Antibody variants against an NTF2 fold domain-containing protein

The target was an NTF2 fold domain-containing protein from Pseudomonadota: MKIHHWLLTCMFIYPSLAARADSGAQPVTEQQALRLTEIYVTQHYGKETAQAQKPYRVKKDGEHWIISGKPPKALGGNFRAVIGANGQLEKITHSK

The starting binder was an antibody Fv: VH: EVQLEESGGGLVTPGGSLRLSCAASGYTFSSLGMSWVRQTPEKRLEWVAFINSSGSSTSYPDTVKGRFTISRDDAKNTLYLQMSSLQSEDTAMYYCTRIYYGGFAYWGRGTTLTVSS VL: QAVVTQESALTTSPGETVTLTCRSSTGAVLEYVFFNWVQEKPDHLFTGLIGATDSRYAGVPVRFSGSLIGGKAALTITGAQTEDEAIYFCALNFIITAVFGGGTKLTVL

In silico complex, binder last:
């Protein structure tokens, strides 16, 4: 009884905030950010670097994604990329 | 619902200056990377400015670099394009756009700039 | 500088499937660039359709799809409607820059 009263009330009182927003208003997903990062790393450091540092590590930091290459076992470093909520590359670096 | 509304267009003589504004509503403006794109009288689309969500990074094509400045005021949910040293080839309809996932997802209705003697 | 090339005009009929194409003059490494698609309807009404080559934006009808075919970006309209009569621009996106094609005028008769 009370459960479907709640459902009816929610449906009639206010359109959900999700109904006011479309895909352009939401942050990109983890998978979208990973796909973008592979492209950005390829453009900055080359395909060999992008492939060699897989699997990428991913962390959400507020509305940003922090994505980095696999740490090396030997000489050299890895990339670190900051991806904005809209999927733009905010920062990219490569350590030594 | 995201809405973008440009204003500030008009008629300017060559060498003049003008500032365009774009009011954003329907979502949090501070999370948006934004651009200005123009459509020339020949119907070509040209990207003219980009600003990231934090305002820490901007970019411009060589055709406007040094003459146009994009900026944002997150407290007012407003994007700006300050234009100077205007020339006849800057005549166009100017749109603010929101960039999302590799594309120009949202567009305003545009504001017209005419540069003529 | 990259040049992006599109068909100047295409004609289709309601219910038909039509494919618009988009090619970059630099050729080549299309797995490492993005294409996006934008629709212009009368009175300067611009709408984003597809981002990141193949991702339809919310609210865009499912009959629109983006893909990468044989070195070209493609916008396919499966079951075209009369309201799909419009100009379709593709853009080649780099990190924070873009180059637009000349647009394809689609007529639906």
């Amino acid at each position: 009884m009370k459960i479907h009263h709640w459902l009816l009330t929610c449906m009639f009182i206010y359109p959900s905030l999700a109904a006011r927003a479309d895909s352009g208003a939401q942050p990109v997903t983890e998978q979208q950010a990973l796909r973008l990062t592979e492209i950005y790393v390829t453009q900055h450091y080359g395909k060999e670097t992008a492939q060699a540092q897989k699997p990428y590590r991913v962390k959400k930091d507020g509305e940003h994604w922090i994505i980095s290459g696999k740490p090396p076992k030997a000489l050299g470093g890895n990339f670190r990329a900051v991806i904005g909520a809209n999927g733009q590359l905010e920062k990219i670096t490569h350590s030594k | 619902e995201v809405q973008l509304e440009e204003s500030g267009g008009g008629l300017v003589t060559p060498g003049g200056s003008l500032r365009l504004s774009c009011a954003a509503s329907g979502y949090t403006f501070s999370s948006l990377g934004m651009s200005w794109v123009r459509q020339t009288p020949e119907k070509r689309l040209e990207w003219v400015a980009f600003i990231n969500s934090s305002g820490s990074s901007t970019s411009y094509p060589d055709t406007v670099k040094g003459r146009f400045t994009i900026s944002r005021d997150d407290a007012k949910n407003t994007l700006y394009l300050q234009m100077s040293s205007l020339q006849s080839e800057d005549t166009a309809m100017y749109y603010c756009t929101r960039i999302y996932y590799g594309g120009f997802a949202y567009w305003g209705r545009g504001t017209t700039l005419t540069v003529s003697s | 500088q990259a040049v992006v090339t599109q068909e100047s005009a295409l004609t289709t009929s309601p219910g038909e499937t039509v494919t618009l194409t988009c090619r970059s003059s630099t050729g080549a490494v299309l797995e490492y660039v993005f294409f996006n698609w934008v629709q212009e309807k009368p009175d300067h009404l611009f709408t984003g359709l597809i981002g990141a080559t193949d991702s339809r934006y919310a609210g865009v009808p499912v009959r629109f799809s983006g893909s990468l075919i044989g070195g070209k970006a493609a916008l396919t309209i499966t079951g075209a409607q009369t309201e799909d009569e419009a100009i379709y621009f593709c853009a080649l996106n780099f990190i924070i820059t873009a180059v637009f094609g000349g647009g394809t005028k689609l007529t639906v008769l």

Residues are numbered sequentially along each chain, not by an antibody scheme. The site comprised a helical face running from target Gln32 to Lys47, a stretch from Ser23 to Val28, and a loop around Asn86 leading to Glu90 on a strand. The light chain covered much of the helical face, heavy-chain CDR-H2 reached Glu90, and CDR-H3 touched all three regions. All structures were computed, and every shift in binding was a prediction, not a measurement. Each step was compared with the baseline, the best design up to that point.

Step 1 made heavy-chain Y100W+Y101G in CDR-H3. Tyr100 had rested against target Gly24, Val28 and Asn86 and hydrogen-bonded to the Gln26 backbone. Tyr101 had contacted target Val28, Gln32 and Leu36, with hydrogen bonds to Arg35 and, backbone to backbone, Asn86. Predicted binding was greatly reduced. The variant could not be placed reliably, but glycine plausibly left a cavity and loosened the loop.

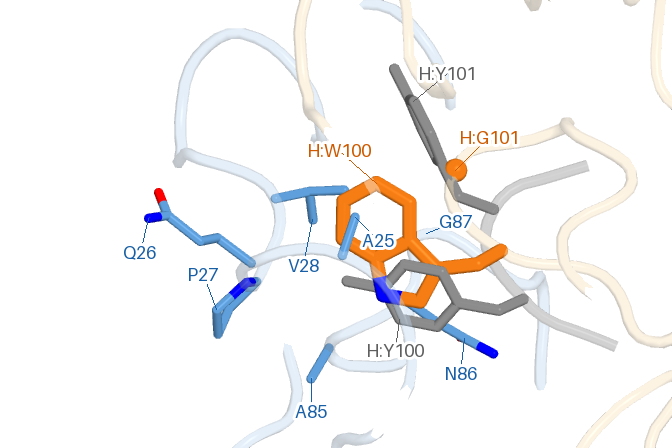
Heavy-chain Y100W+Y101G near target Gln26, Val28 and Asn86, with old side chains gray, new ones orange and target residues blue. Only one of the repeated predictions is pictured each time, with dashes for its possible hydrogen bonds; only those that persist from model to model count as bonds in the text.

Step 2 paired heavy-chain R98E + light-chain Y32N. Arg98, in CDR-H3, had hydrogen-bonded to the target Gly24 backbone, while Tyr32, in CDR-L1, had lain against target Thr42 and Lys47. The modelled interaction got weaker. The binder shifted, Glu98 made no lasting contact, and Asn32 kept a backbone bond to target Gln43 but lost Lys47. Either the charge reversal or the missing ring could have been responsible.

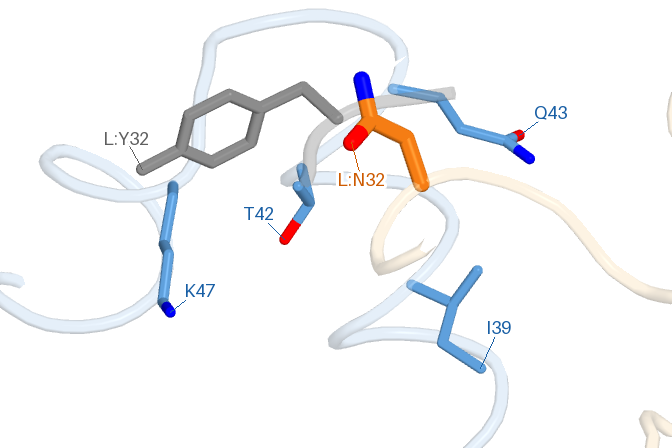
Light-chain Y32N with target Ile39, Thr42, Gln43 and Lys47.

Step 3 tried heavy-chain N52H + light-chain A52Y. The asparagine had hydrogen-bonded to target Glu90, and the backbone of the CDR-L2 alanine to target Arg35. The calculation disfavored the pair and gave no dependable structure. Histidine may have suited the hydrogen bond less well, or tyrosine may have crowded the helix.

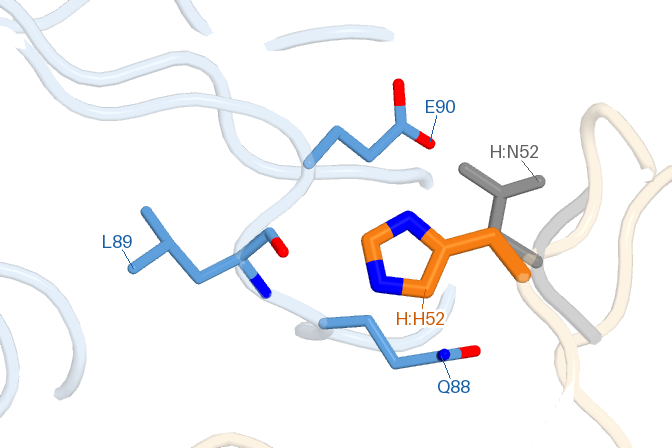
Heavy-chain N52H beside target Gln88, Leu89 and Glu90.

Step 4 introduced heavy-chain N52Q+Y101W, lengthening a partner of target Glu90 and enlarging the ring beside target Val28, Gln32 and Leu36. This was a much poorer predicted binder. Its contacts were uncertain, though tryptophan lacks the hydroxyl that probably engaged target Arg35, and glutamine may have overshot its partner.

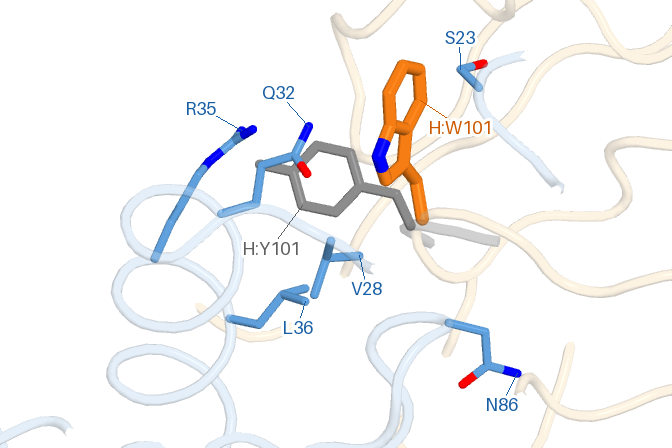
Heavy-chain Y101W, laid onto the earlier design's pose, with target Val28, Gln32, Arg35 and Leu36.

Step 5 combined heavy-chain Y101E + light-chain F34L. Both rings had touched target Leu36, and Phe34, in CDR-L1, had also met Ile39. The variant was predicted to bind far more weakly. No trustworthy arrangement emerged, but placing a carboxylate against target valine and leucine would likely have been costly.

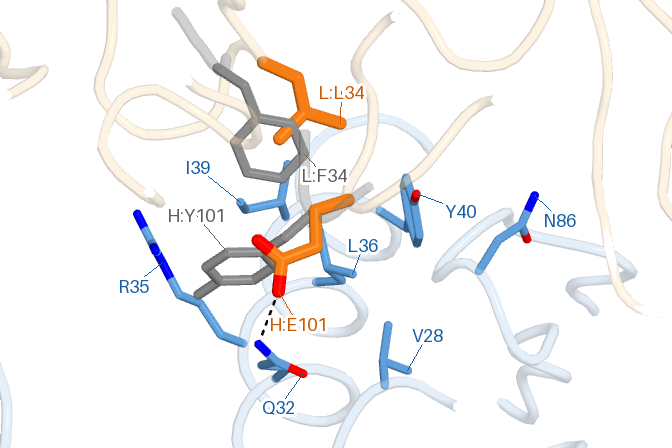
Heavy-chain Y101E + light-chain F34L with target Val28, Arg35, Leu36 and Ile39.

Step 6 made heavy-chain Y100W + light-chain D54S. Tyr100 had sat among target Gly24, Val28 and Asn86, and Asp54, in CDR-L2, had formed a salt bridge with target Arg35. Predicted binding was reduced. The geometry was unresolved, but serine could not have preserved the charge pairing, which offered one possible reason.

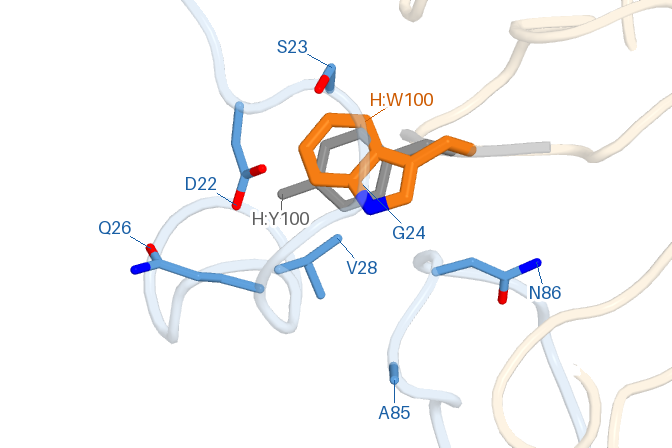
Heavy-chain Y100W near target Gly24, Gln26, Val28 and Asn86.

Step 7 tested light-chain F34L alone, replacing the ring against target Leu36 and Ile39. The calculation favored it, and it became the baseline. Leu34 kept both contacts, and heavy-chain Leu32 gained one with target Asn86. A smaller, branched side chain probably fitted this aliphatic patch better. By implication, the loss in step 5 came from heavy-chain Y101E.

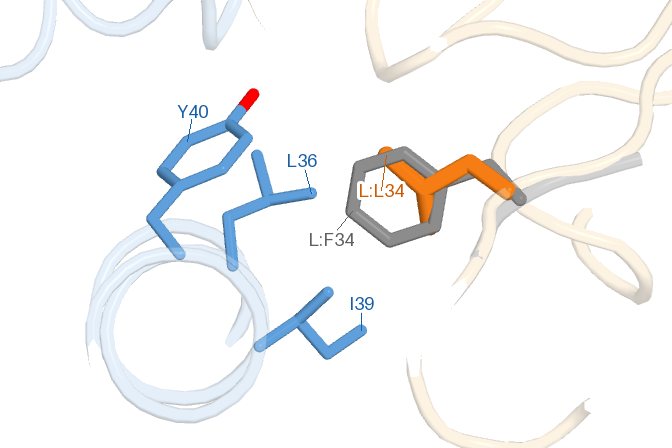
Light-chain F34L with target Leu36, Ile39 and Tyr40, the old binder laid onto the new pose.

Step 8 applied heavy-chain Y100W + light-chain D54S to this baseline, where Tyr100 still touched target Gly24, Val28 and Asn86, and Asp54 still paired with target Arg35. The result was a poorer predicted binder. Trp100 reproduced the tyrosine's contacts, whereas Ser54 only grazed Arg35, and heavy-chain Asn52 lost its bond to target Glu90. The missing salt bridge seemed the likelier cause, although neither mutation was tested alone.

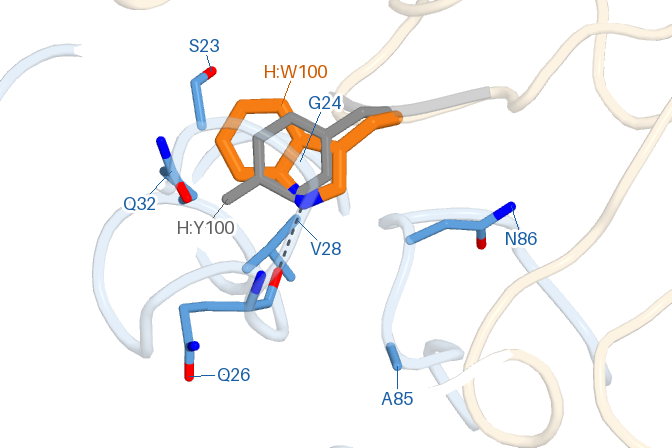
Heavy-chain Y100W among target Gly24, Gln26, Val28 and Asn86.

Step 9 returned to heavy-chain Y100W+Y101G, changing the neighboring tyrosines that shared target Val28 and Asn86. The modelled interaction got much weaker. In a shifted complex, Trp100 still met target Val28, but Gly101 retained only the backbone bond to Asn86. This suggested that the backbone could not make up for the ring's lost contacts with the helix.

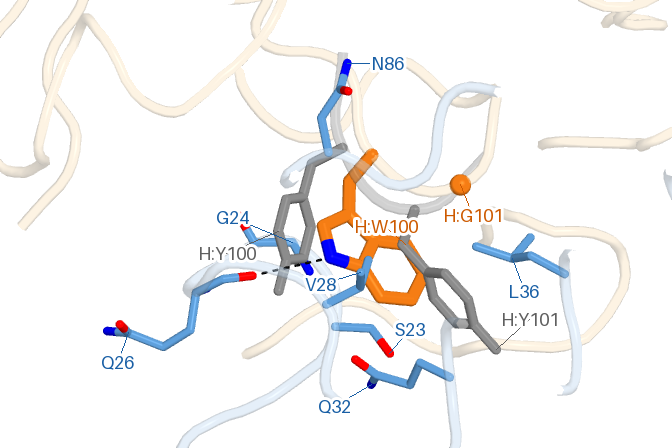
Heavy-chain Y100W+Y101G with target Val28, Gln32, Leu36 and Asn86.

Step 10 introduced heavy-chain S53R+Y106Q. Ser53, in CDR-H2, had hydrogen-bonded to target Glu90, and Tyr106, in CDR-H3, to target Ser23 and the Gly24 backbone. The pair was strongly disfavored by the calculation. Arg53 formed a salt bridge with target Glu63 instead, heavy-chain Asn52 also lost its Glu90 bond, and Gln106 scarcely reached Gly24. The new charge pair apparently could not repay the losses in both regions.

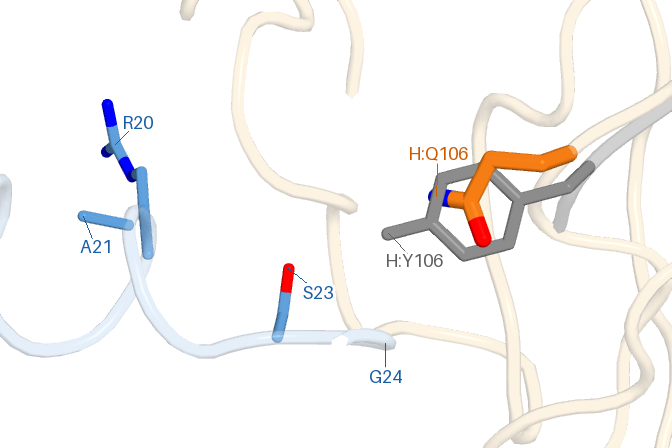
Heavy-chain Y106Q near target Ala21, Ser23 and Gly24.

Step 11 made heavy-chain L32H in CDR-H1, where leucine had leaned on target Ala85 and Asn86. Predicted binding was essentially unchanged, so the baseline stayed. Histidine touched the same residues, suggesting that this spot accepted a polar ring about as readily as a hydrocarbon.

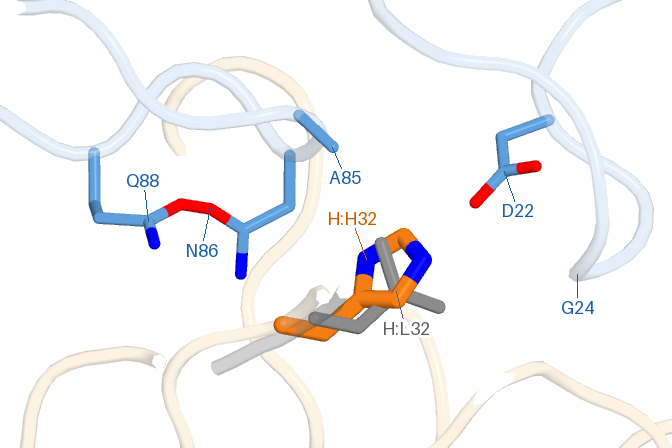
Heavy-chain L32H beside target Ala85 and Asn86.

Step 12 tried heavy-chain Y101G+G102L, removing the ring against target Val28, Gln32 and Leu36 and adding a side chain at a neighbor with no persistent contact. Predicted binding fell sharply, and the complex could not be modelled with confidence. Leucine next door evidently did not substitute for the tyrosine, and may itself have strained the loop.

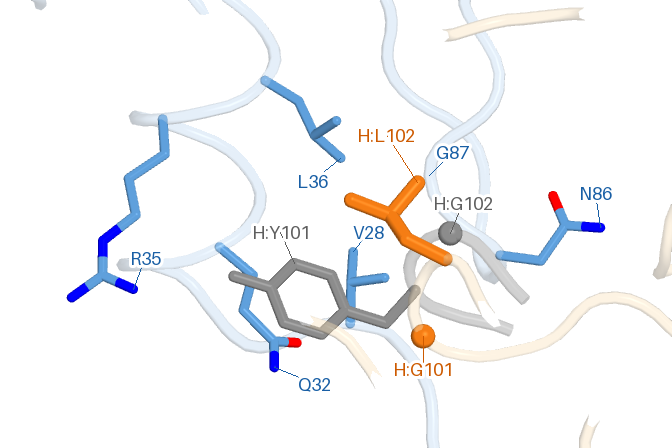
Heavy-chain Y101G+G102L with target Val28, Gln32, Arg35 and Leu36.

Step 13 combined heavy-chain G33W + light-chain V29D. Gly33, in CDR-H1, had only brushed target Asn86, and Val29, in CDR-L1, had lacked a regular partner. The variant was predicted to bind more tightly and became the baseline. Trp33 lay across target Asn86, Gln88 and Glu90 and hydrogen-bonded to Glu90, while Asp29 formed a salt bridge with target Lys47. Together these additions seemed to outweigh the contacts lost by heavy-chain Leu32, Phe50 and Asn52, but their separate shares were unknown.

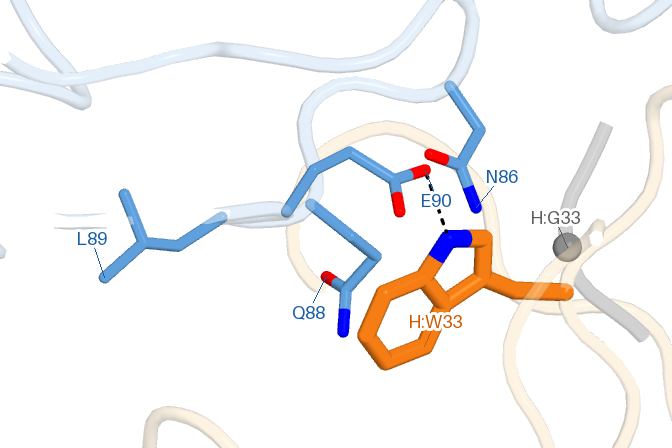
Heavy-chain G33W with target Asn86, Gln88, Leu89 and Glu90.

Step 14 made light-chain V33P+F94V. Val33, in CDR-L1, had made glancing contact with target Gln43, and Phe94, in CDR-L3, had no consistent target contact. This was a far poorer predicted binder. Neither new residue engaged the target, and heavy-chain Ile99 lost its backbone bond to target Asn86. Contacts at the mutated positions did not explain the loss; the original residues may have supported the shapes of the binding loops.

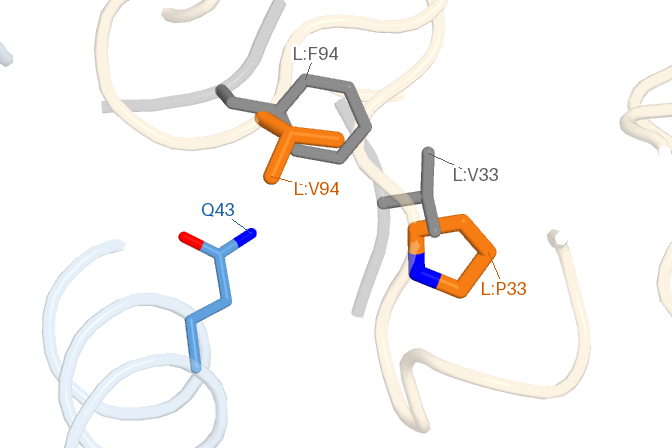
Light-chain V33P+F94V with target Gln43.

Step 15 introduced heavy-chain L32H+A105D, in CDR-H1 and CDR-H3. Neither old residue had held a stable target contact in this baseline. Predicted binding was improved, and both mutations were kept. His32 touched target Asn86, and heavy-chain Tyr106 traded its bonds to target Asp22 and Ser23 for the Ala21 backbone. Asp105 sat near target Asp22, a normally repulsive pairing, so the contacts explained the gain poorly. L32H had been neutral in step 11, before heavy-chain Trp33 was present, so neither mutation could be credited alone.

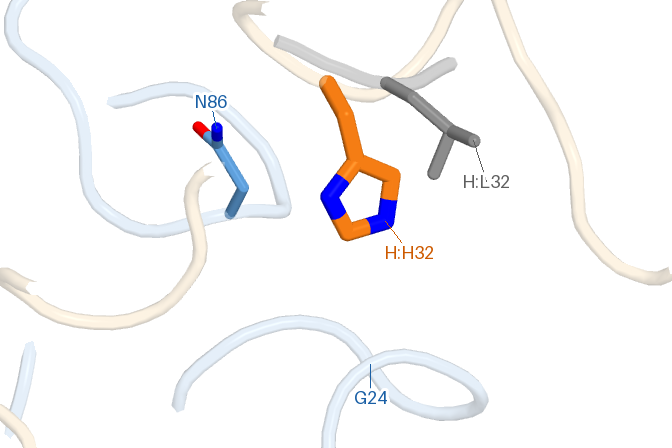
Heavy-chain L32H with target Gly24 and Asn86.

The best design came from step 15 and carried heavy-chain L32H+G33W+A105D and light-chain V29D+F34L. It was a far better predicted binder than the start, with a confidently modelled interface.

Its sequence was: VH: EVQLEESGGGLVTPGGSLRLSCAASGYTFSSHWMSWVRQTPEKRLEWVAFINSSGSSTSYPDTVKGRFTISRDDAKNTLYLQMSSLQSEDTAMYYCTRIYYGGFDYWGRGTTLTVSS VL: QAVVTQESALTTSPGETVTLTCRSSTGADLEYVLFNWVQEKPDHLFTGLIGATDSRYAGVPVRFSGSLIGGKAALTITGAQTEDEAIYFCALNFIITAVFGGGTKLTVL

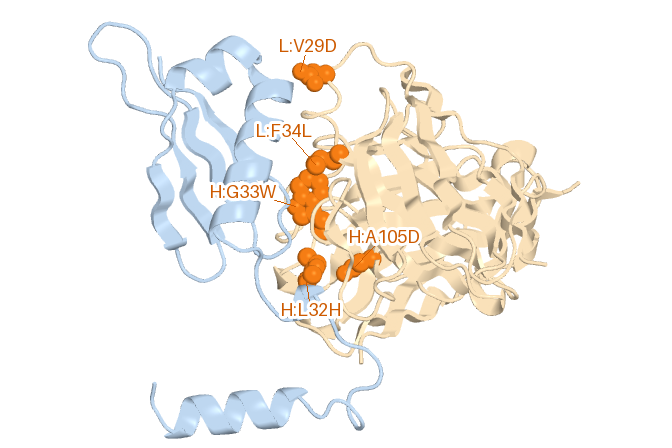
The whole final complex, with the target pale blue, the binder pale orange and side chains that differ from the start as orange spheres.

Against this target, the predictions favored an aromatic center in CDR-H3. Heavy-chain Tyr101 joined nonpolar contact at target Val28 and Leu36 to a hydrogen bond with Arg35, and every variant replacing it was strongly disfavored, though each carried another mutation. Heavy-chain Tyr100 covered target Gly24, Val28 and Asn86; tryptophan could mimic it but appeared in no favored variant. Against target Leu36 and Ile39, the calculation preferred leucine to phenylalanine at light-chain position 34.

Around that center, the favored designs offered light-chain Asp54 and Asp29 to target Arg35 and Lys47, and laid light-chain Tyr32 along the helix. Heavy-chain Trp33 and Ser53 donated hydrogen bonds to target Glu90, while heavy-chain Arg98 and Tyr106 finally met target Asp22 and Ala21. The predictions argued against combinations that stripped these rings, charges or donors, added bulk at light-chain Ala52, or disturbed light-chain Val33 and Phe94, even though that pair hardly met the target.